# Fitting a minibinder to a single-stranded DNA-binding protein

The surface in question, on a single-stranded DNA-binding protein from Spirochaetia, combined a largely hydrophobic helix face, an exposed strand edge and a tail rich in aromatic and acidic residues. A helical minibinder of 67 residues lay across it.

Target sequence: MANDTNIVVLIGRLTRDSELKYTSGGTAVSRFSIAVNRMKRSGDQREEEVSFFDIVVWGKFAEVLNPYLTRGKQVCVEGELRQSRWEQDGQSRSRVEVVARNLQLLGGGPSSDVDMPSDNRSRERNSSQTASPMQGFPGPEQFDDDIPF

Starting binder: SPYMTRYERARRYIAESLRERGPEGLAEALLRYLEREMGFPAELMRKLRAKSPEELVRFFMELYFDQ

A model of the two together, with the target as the first chain:
């Protein structure tokens, strides 16, 4: 009865501006792709290998953040892989997307490699690249009880 | 589901923070989280800082419950 583990964490840059749409029920959805680089050795040179991953963000997150999800923006996505299957013209089709459970906006634009001044070194280190639980995320992870609201 | 657990955690944090710090203290903590952990840009943070503490808590809850 337990769910199987399905966790993805990616940091990458949007390849184009995110598309915001709404379902017939009025739920917002943002879709975009991110480029994720890794360095690999090819002979005696370093080469970049680029992978592209499709990301889906639902609901209020999508509606609020979509204006800032522009080409080149660096983000950290935490979520799960979702396979969709359907039939088109008698053919089975499938697609794998990352459904974001958390999305953090990082400080990189297409032309922005600015070292921004930081008031606090610990916060700068914590906020620079990751949405990871390892970074110590003191707020929401502590919620696990009744809320009067 | 991970989203359900996350939402439950958010609810508890808000309730505890409200009891410990009052509405203004909670609002300040939420603003710090959104700016520092979520990376909300300055334009968006300016709009959020103009909200009352109650409005800000509602906004935060909508982020987590209306996904």
């Amino acid at each position: 009865m337990a769910n199987d583990t399905n966790i993805v964490v990616l940091i990458g840059r949007l390849t184009r501006d995110s598309e915001l749409k709404y379902t017939s029920g009025g739920t917002a959805v943002s879709r975009f792709s991110i480029a994720v680089n890794r360095m690999k050795r090819s002979g005696d040179q370093r080469e970049e290998e680029v992978s592209f991953f499709d990301i889906v963000v639902w609901g209020k997150f999508a509606e609020v953040l979509n204006p800032y999800l522009t080409r080149g923006k660096q983000v950290c996505v935490e979520g799960e892989l979702r396979q969709s299957r359907w039939e088109q013209d008698g053919q089975s089709r499938s697609r794998v997307e990352v459904v974001a459970r958390n999305l953090q906006l990082l400080g990189g634009g297409p032309s922005s490699d600015v070292d921004m001044p930081s008031d606090n070194r610990s916060r700068e280190r914590n906020s620079s690249q990751t949405a990871s639980p390892m970074q110590g995320f003191p707020g929401p992870e502590q919620f696990d009880d009744d809320i009067p609201f | 589901s991970p989203y359900m657990t996350r939402y439950e955690r958010a609810r508890r944090y808000i309730a505890e923070s409200l009891r410990e710090r009052g509405p203004e203290g909670l609002a300040e903590a939420l603003l710090r989280y959104l700016e520092r952990e979520m990376g909300f840009p300055a334009e968006l943070m300016r709009k959020l800082r103009a909200k009352s503490p109650e409005e800000l808590v509602r906004f935060f809850m909508e982020l987590y419950f209306d996904q």

All structures and effects here came from comparing computed models, and none was measured. Each mutant was made from the parent sequence, meaning the best design up to that point.

## Around the target's helix

The first mutant was Arg12→Leu/Glu43→Leu/Gln67→Asn. Binder Arg12 had no steady partner, Glu43 grazed target Tyr68, and Gln67 rested on target Phe61. The prediction was that the trio weakened binding. The binder shifted, leaving its Leu43 just touching target Glu124 and its Asn67 just touching target Trp58. Lost packing at the binder's end may have contributed.

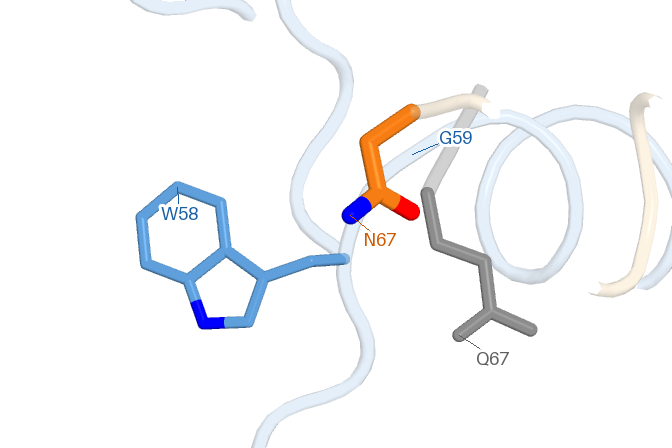
Gln67→Asn near target Trp58 and Gly59, with the old binder overlaid on the new pose (old side chain gray, new orange, target residues blue). Each close-up shows one of several predicted models, with close polar atoms joined by dashes; the text goes by what most predictions agree on, which may be fewer bonds.

In Glu8→Arg/Leu44→Met/Asp66→Trp, binder Glu8 had been free of the target, Leu44 had sat against target Val64 and Tyr68, and Asp66 had brushed target Gly59 and Lys60. This mutant was expected to bind far less tightly than the parent sequence. No reliable pose emerged, so contacts could not explain the drop.

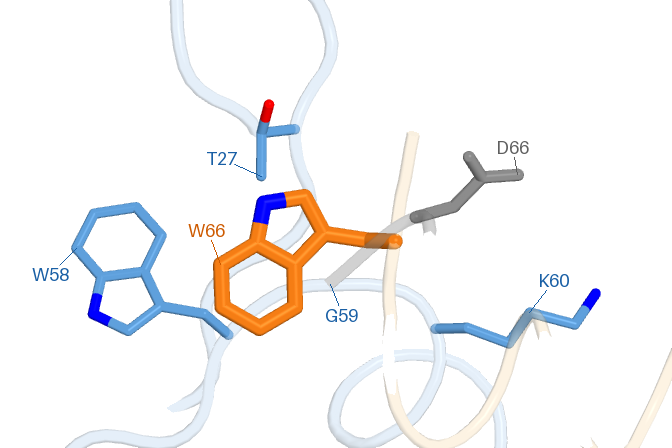
Asp66→Trp with target Thr27, Trp58, Gly59 and Lys60.

Arg9→Trp/Arg11→Met/Leu44→Met altered the same leucine, along with the unengaged binder Arg9 and Arg11, which skimmed target Asp145, Asp146 and Ile147. There was reason to expect weaker binding. Placement was again uncertain. The shared methionine was a suspect, being more flexible than leucine, but it was never tested alone.

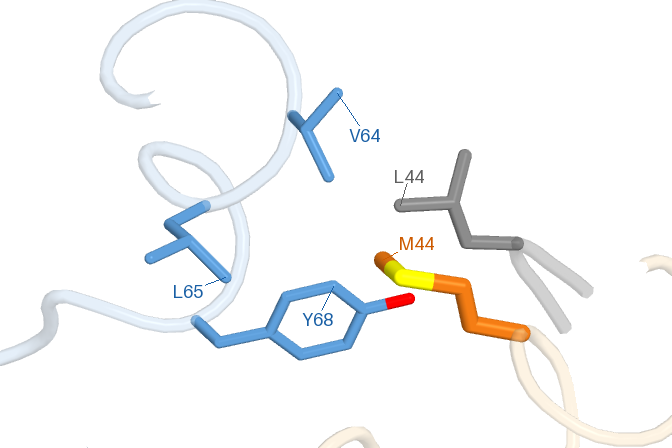
Leu44→Met with target Val64, Leu65 and Tyr68.

## Helix 4 and its surroundings

Val57→Ile enlarged a binder residue that leaned on target Phe149. With this change, the parent sequence was predicted to be roughly matched as a binder, and it was retained. The isoleucine held no steady contact and binder Gln67 left target Phe61, but binder Arg6 gained a salt bridge to target Glu78, perhaps offsetting those losses.

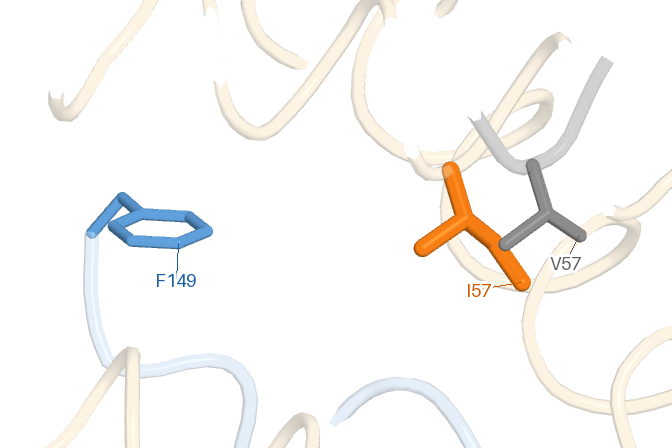
Val57→Ile beside target Phe149.

Arg36→Gly/Phe60→Glu/Tyr64→Leu replaced three binder residues without lasting target contacts. The combination hurt predicted binding and gave no dependable pose. Glycine tends to destabilize helices, and aromatic rings often support a core, so the binder's own fold may have suffered.

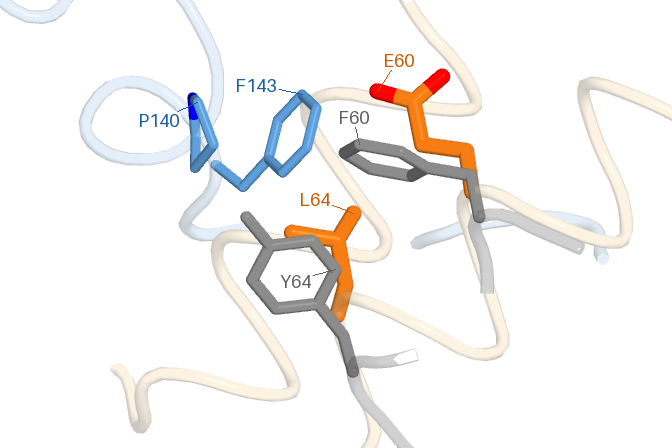
Tyr64→Leu and Phe60→Glu, overlaid on the earlier pose, with target Pro140 and Phe143.

## Helices 1 and 2 and the target's strands

Next came Arg6→Thr/Ser17→Gly/Glu43→Asp. Binder Arg6 had lightly touched target Arg101, Ser17 had no regular partner, and Glu43 had grazed target Tyr68. For this mutant, predicted binding improved greatly, and it became the parent sequence.

In the shifted pose, binder Thr6 hydrogen-bonded to target Glu78 through both backbone and side chain, while binder Asp43 packed against and hydrogen-bonded to target Tyr68. Binder Tyr3 also reached target Ile7, and binder Tyr64 engaged target Asn102. The first turn of a helix exposes backbone NH groups, which together with a threonine hydroxyl plausibly made a good site for a carboxylate. This mutant alone could not apportion the credit.

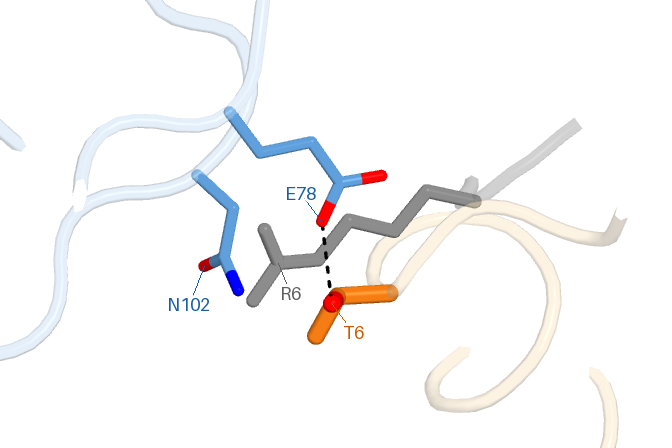
Arg6→Thr with target Glu78 and Asn102, the old binder overlaid on the new pose.

Glu20→Arg reversed the charge of a binder residue with no steady contact. The mutant was expected to bind more tightly than the parent sequence, and it took over that role. Binder Arg20 just reached target Asp146, and binder Thr6 settled against target Glu78. A positive charge probably suited the acidic tail better.

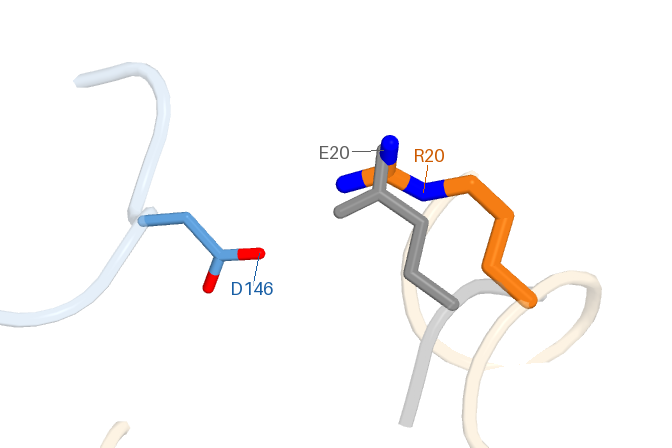
Glu20→Arg near target Asp146, the old binder overlaid on the new pose.

Thr5→Ser/Arg9→Gln/Met38→Gln followed. Binder Thr5 had lain against target Ile7 and Glu78, hydrogen-bonding to the latter, and binder Arg9 had brushed target Phe149. Binder Met38 had nestled among target Phe61, Asn102 and Gln104, pairing its backbone with target Leu105. The models gave reason to expect much weaker binding.

Binder Gln38 kept the backbone pairing but exchanged packing for hydrogen bonds to target Asn102 and Leu103. Binder Ser5 and Gln9 held nothing steadily, and Thr6 lost its bonds to target Glu78. The new polar contacts apparently could not compensate.

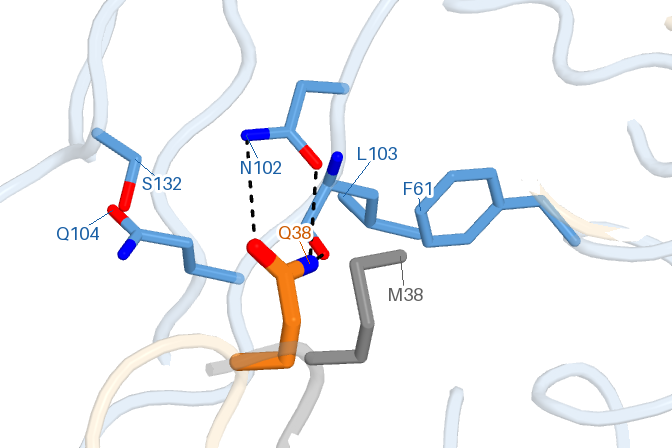
Met38→Gln with target Phe61, Asn102, Leu103, Gln104 and Ser132.

Glu37→Arg changed a binder residue whose backbone hydrogen-bonded to target Gln104. The parent sequence remained by far the better predicted binder. The arginine only grazed target Gln104 and Thr130, and binder Thr5 and Thr6 lost packing. Even a backbone contact, it seemed, could depend on the attached side chain.

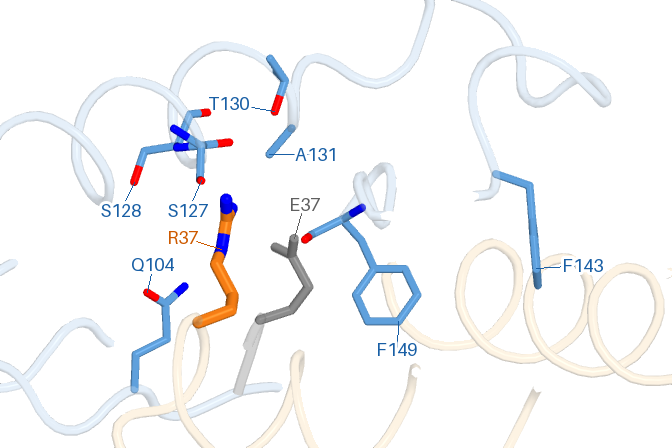
Glu37→Arg with target Gln104, Ser127, Ser128, Thr130, Ala131, Phe143 and Phe149.

## Across the helix face and strand edge

Before Tyr7→His/Tyr33→Phe/Leu63→Glu, binder Tyr7 had rested on target Arg101 and bonded through its backbone to target Glu78. Binder Tyr33 had met target Phe149, and binder Leu63 had covered target Lys60 and Phe61. These changes hurt computed binding badly, leaving no trustworthy pose. Burying glutamate against an aromatic ring could be costly, though its share was unknown.

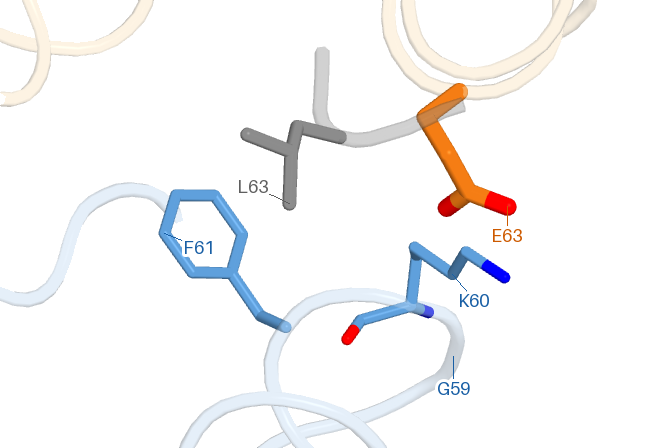
Leu63→Glu, overlaid on the earlier pose, with target Gly59, Lys60 and Phe61.

Thr6→Arg restored the starting residue where the binder's threonine hydrogen-bonded to target Glu78 and Asn102. Predicted binding deteriorated sharply. The arginine sat near the like charge of target Arg101, and binder Tyr3 and Thr5 came off target Ile7. This reversal isolated the threonine's value, which likely lay in supplying hydrogen bonds while avoiding repulsion.

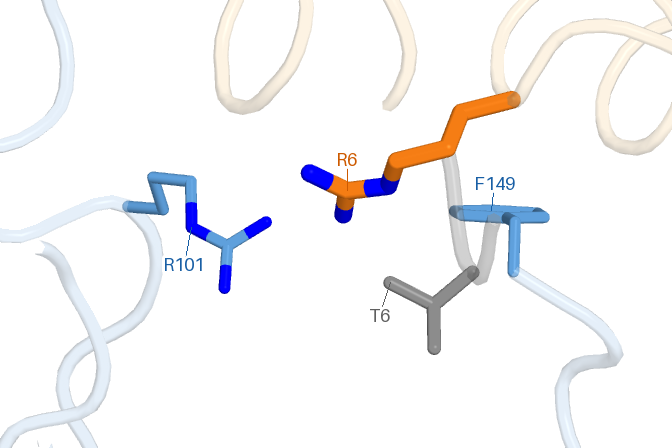
Thr6→Arg with target Arg101 and Phe149, the old binder overlaid on the new pose.

Phe40→Val shrank a binder loop residue that lay on target Leu65. This mutant was expected to bind much less tightly than the parent sequence. It could not be placed with confidence, but valine may have been too short to fill the ring's space.

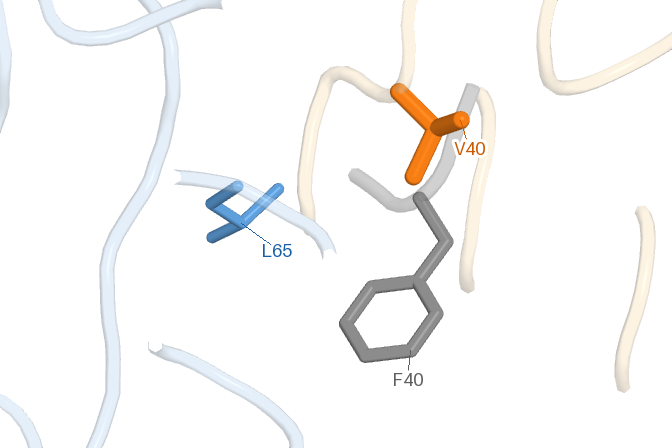
Phe40→Val beside target Leu65.

Thr5→Gly/Ala10→His/Gln67→Tyr involved three contact points: binder Thr5 on target Ile7 and Glu78, binder Ala10 on target Phe149, and binder Gln67, now packed against and hydrogen-bonded to target Arg101. There was reason to expect far weaker binding. The glycine had no steady partner, the histidine skimmed target Asn102, and the tyrosine lay on target Trp58. All three positions had lost their partners, so any could have been responsible.

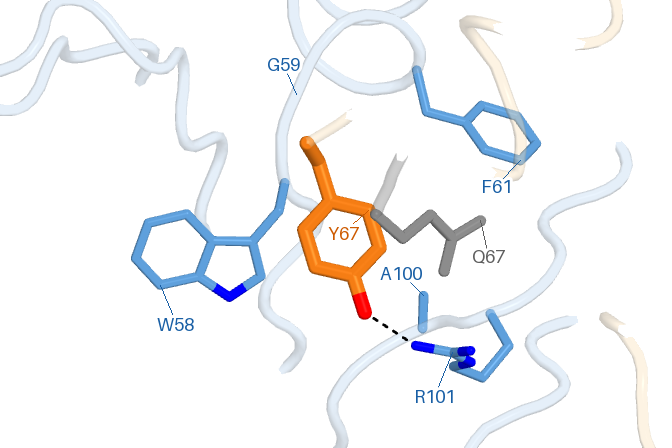
Gln67→Tyr with target Trp58, Gly59, Phe61, Ala100 and Arg101.

## Between the target's tail and strands

Arg9→Gln was then made alone, at a binder position that only brushed target Phe149. The parent sequence stayed the better binder in the prediction. The glutamine found no stable contact, binder Tyr13 moved from target Phe149 to Phe137, and binder Thr6 lost packing on target Glu78. Removing a positive charge near the acidic tail may have mattered.

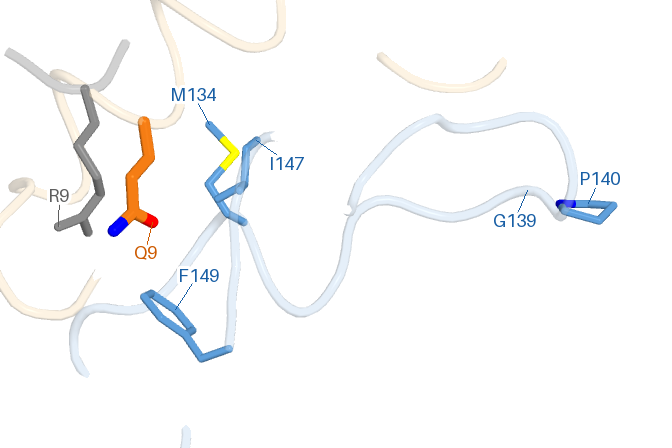
Arg9→Gln with target Met134, Gly139, Pro140, Ile147 and Phe149.

Ala10→Lys put a long, charged side chain where the binder's methyl group met target Phe149. The change severely hurt modelled binding. Lysine still touched the ring, but binder Thr5 lost its packing and Thr6 its backbone bond to target Glu78. The extra bulk probably displaced helix 1.

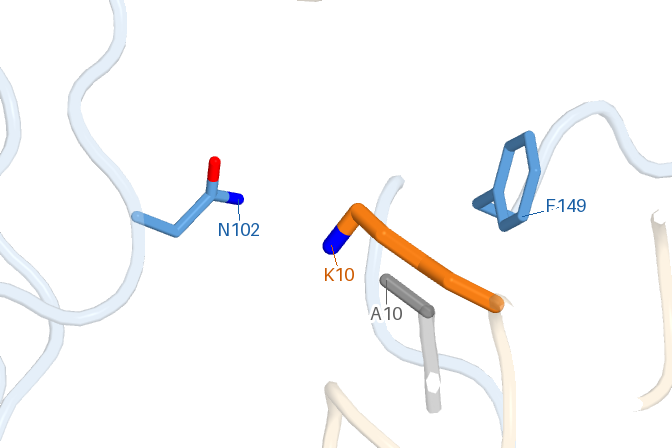
Ala10→Lys with target Asn102 and Phe149.

Met38→Phe placed a ring where the binder's methionine fitted among target Phe61, Asn102 and Gln104. Predicted binding deteriorated greatly. The ring kept the first two contacts and the backbone bond to target Leu105, but binder Tyr3 and Thr5 slipped off target Ile7. Hydrophobicity was apparently insufficient without methionine's slim, flexible shape.

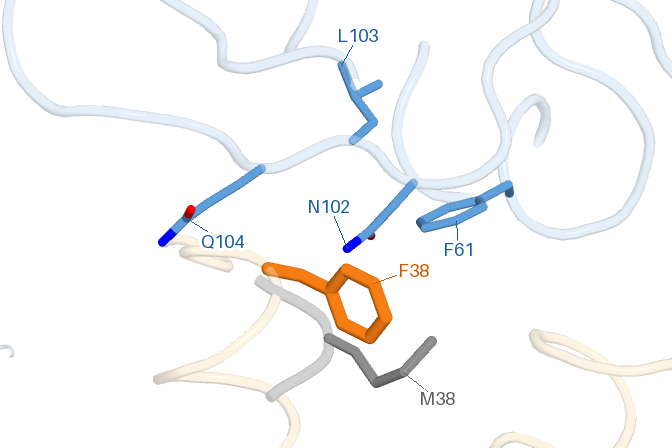
Met38→Phe with target Phe61, Asn102, Leu103 and Gln104, the old binder overlaid on the new pose.

Tyr33→Phe removed the hydroxyl from a binder ring lying against target Phe149. The prediction was that this weakened binding greatly. The ring contact survived, yet binder Thr5, Thr6 and Tyr7 all lost packing on the target's strands. The contacts did not reveal why the hydroxyl mattered.

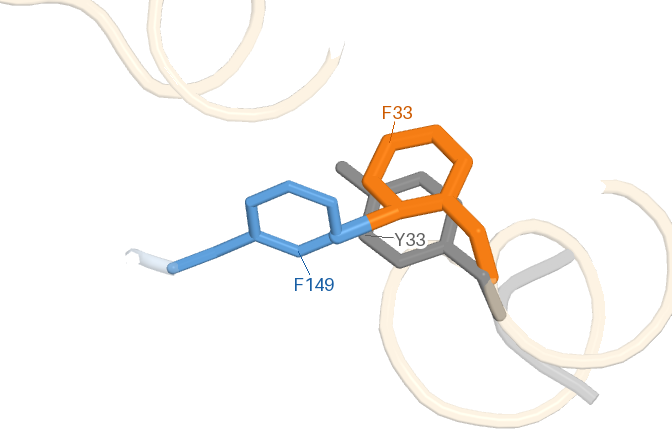
Tyr33→Phe beside target Phe149, the old binder overlaid on the new pose.

Met38→Glu brought a charge to the methionine's site among target Phe61, Asn102 and Gln104. The mutant was expected to bind far less tightly than the parent sequence. Glutamate touched target Phe61 and hydrogen-bonded to Asn102, and the backbone pairing held, but binder Thr5 and Thr6 lost contacts. Like glutamine and phenylalanine, it did not pack against target Gln104, suggesting that methionine's particular fit helped set the pose.

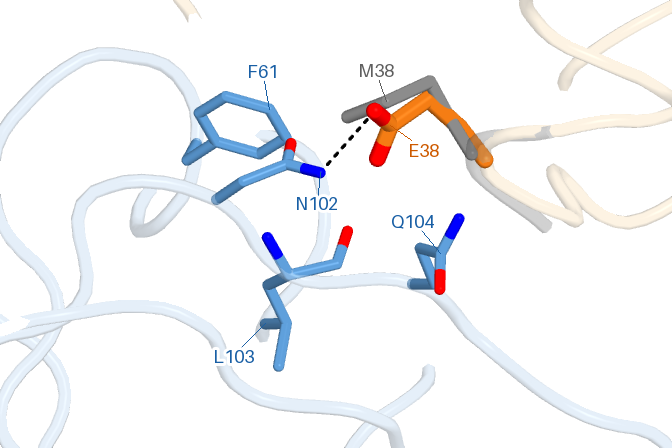
Met38→Glu with target Phe61, Asn102, Leu103 and Gln104, the old binder overlaid on the new pose.

Tyr7→Phe trimmed the binder residue that rested on target Arg101 and offered its backbone to target Glu78. There was reason to expect weaker binding. The phenylalanine kept no steady contact, and neighbouring binder Thr5 and Thr6 loosened too. The hydroxyl may have helped seat the start of helix 1.

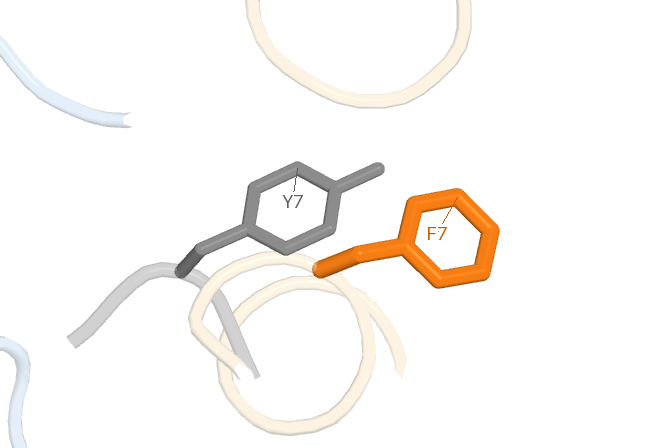
Tyr7→Phe, the old binder overlaid on the new pose, with no target residue near enough to draw.

## What this surface wanted

The best design carried Arg6→Thr/Ser17→Gly/Glu20→Arg/Glu43→Asp. Its interface was modelled with confidence, and its predicted binding was far better than at the start.

Final binder: SPYMTTYERARRYIAEGLRRRGPEGLAEALLRYLEREMGFPADLMRKLRAKSPEELVRFFMELYFDQ

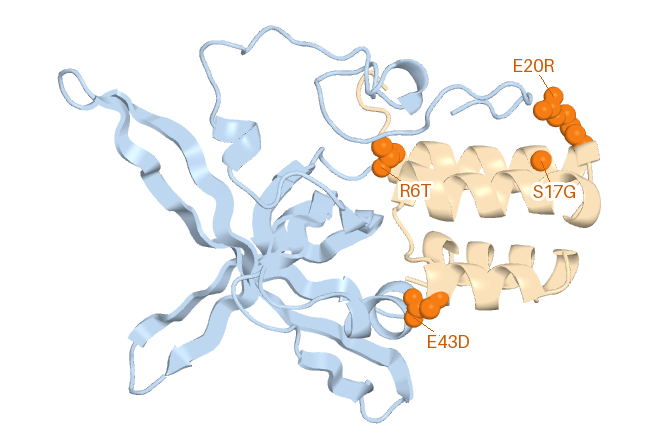
The final complex, with the target pale blue, the binder pale orange and side chains that differ from the start as orange spheres.

The predictions favored a polar anchor at the start of helix 1, with binder Thr5, Thr6 and the Tyr7 backbone gathered around target Glu78. Along the strand edge they preferred binder Glu37 and a flexible, hydrophobic Met38, whose backbones bonded to target Gln104 and Leu105 respectively.

On the target's helix, the favored design used hydrophobic binder Phe40, Leu44, Phe59 and Leu63, flanked by Asp43 at target Tyr68 and Glu62 at target Lys60. Of these, only binder Phe40 was tested alone. At the tail, the models favored a small binder Ala10 and a tyrosine at binder position 33 against target Phe149, with binder Arg9 and Arg20 supplying positive charge.

In the binder, the predictions argued against arginine at 6 or 37, lysine at 10, valine at 40, a polar or aromatic replacement at 38, and removal of the hydroxyl at 7 or 33. Many of these changes also loosened the helix 1 anchor, even when the altered residue still touched its own partner.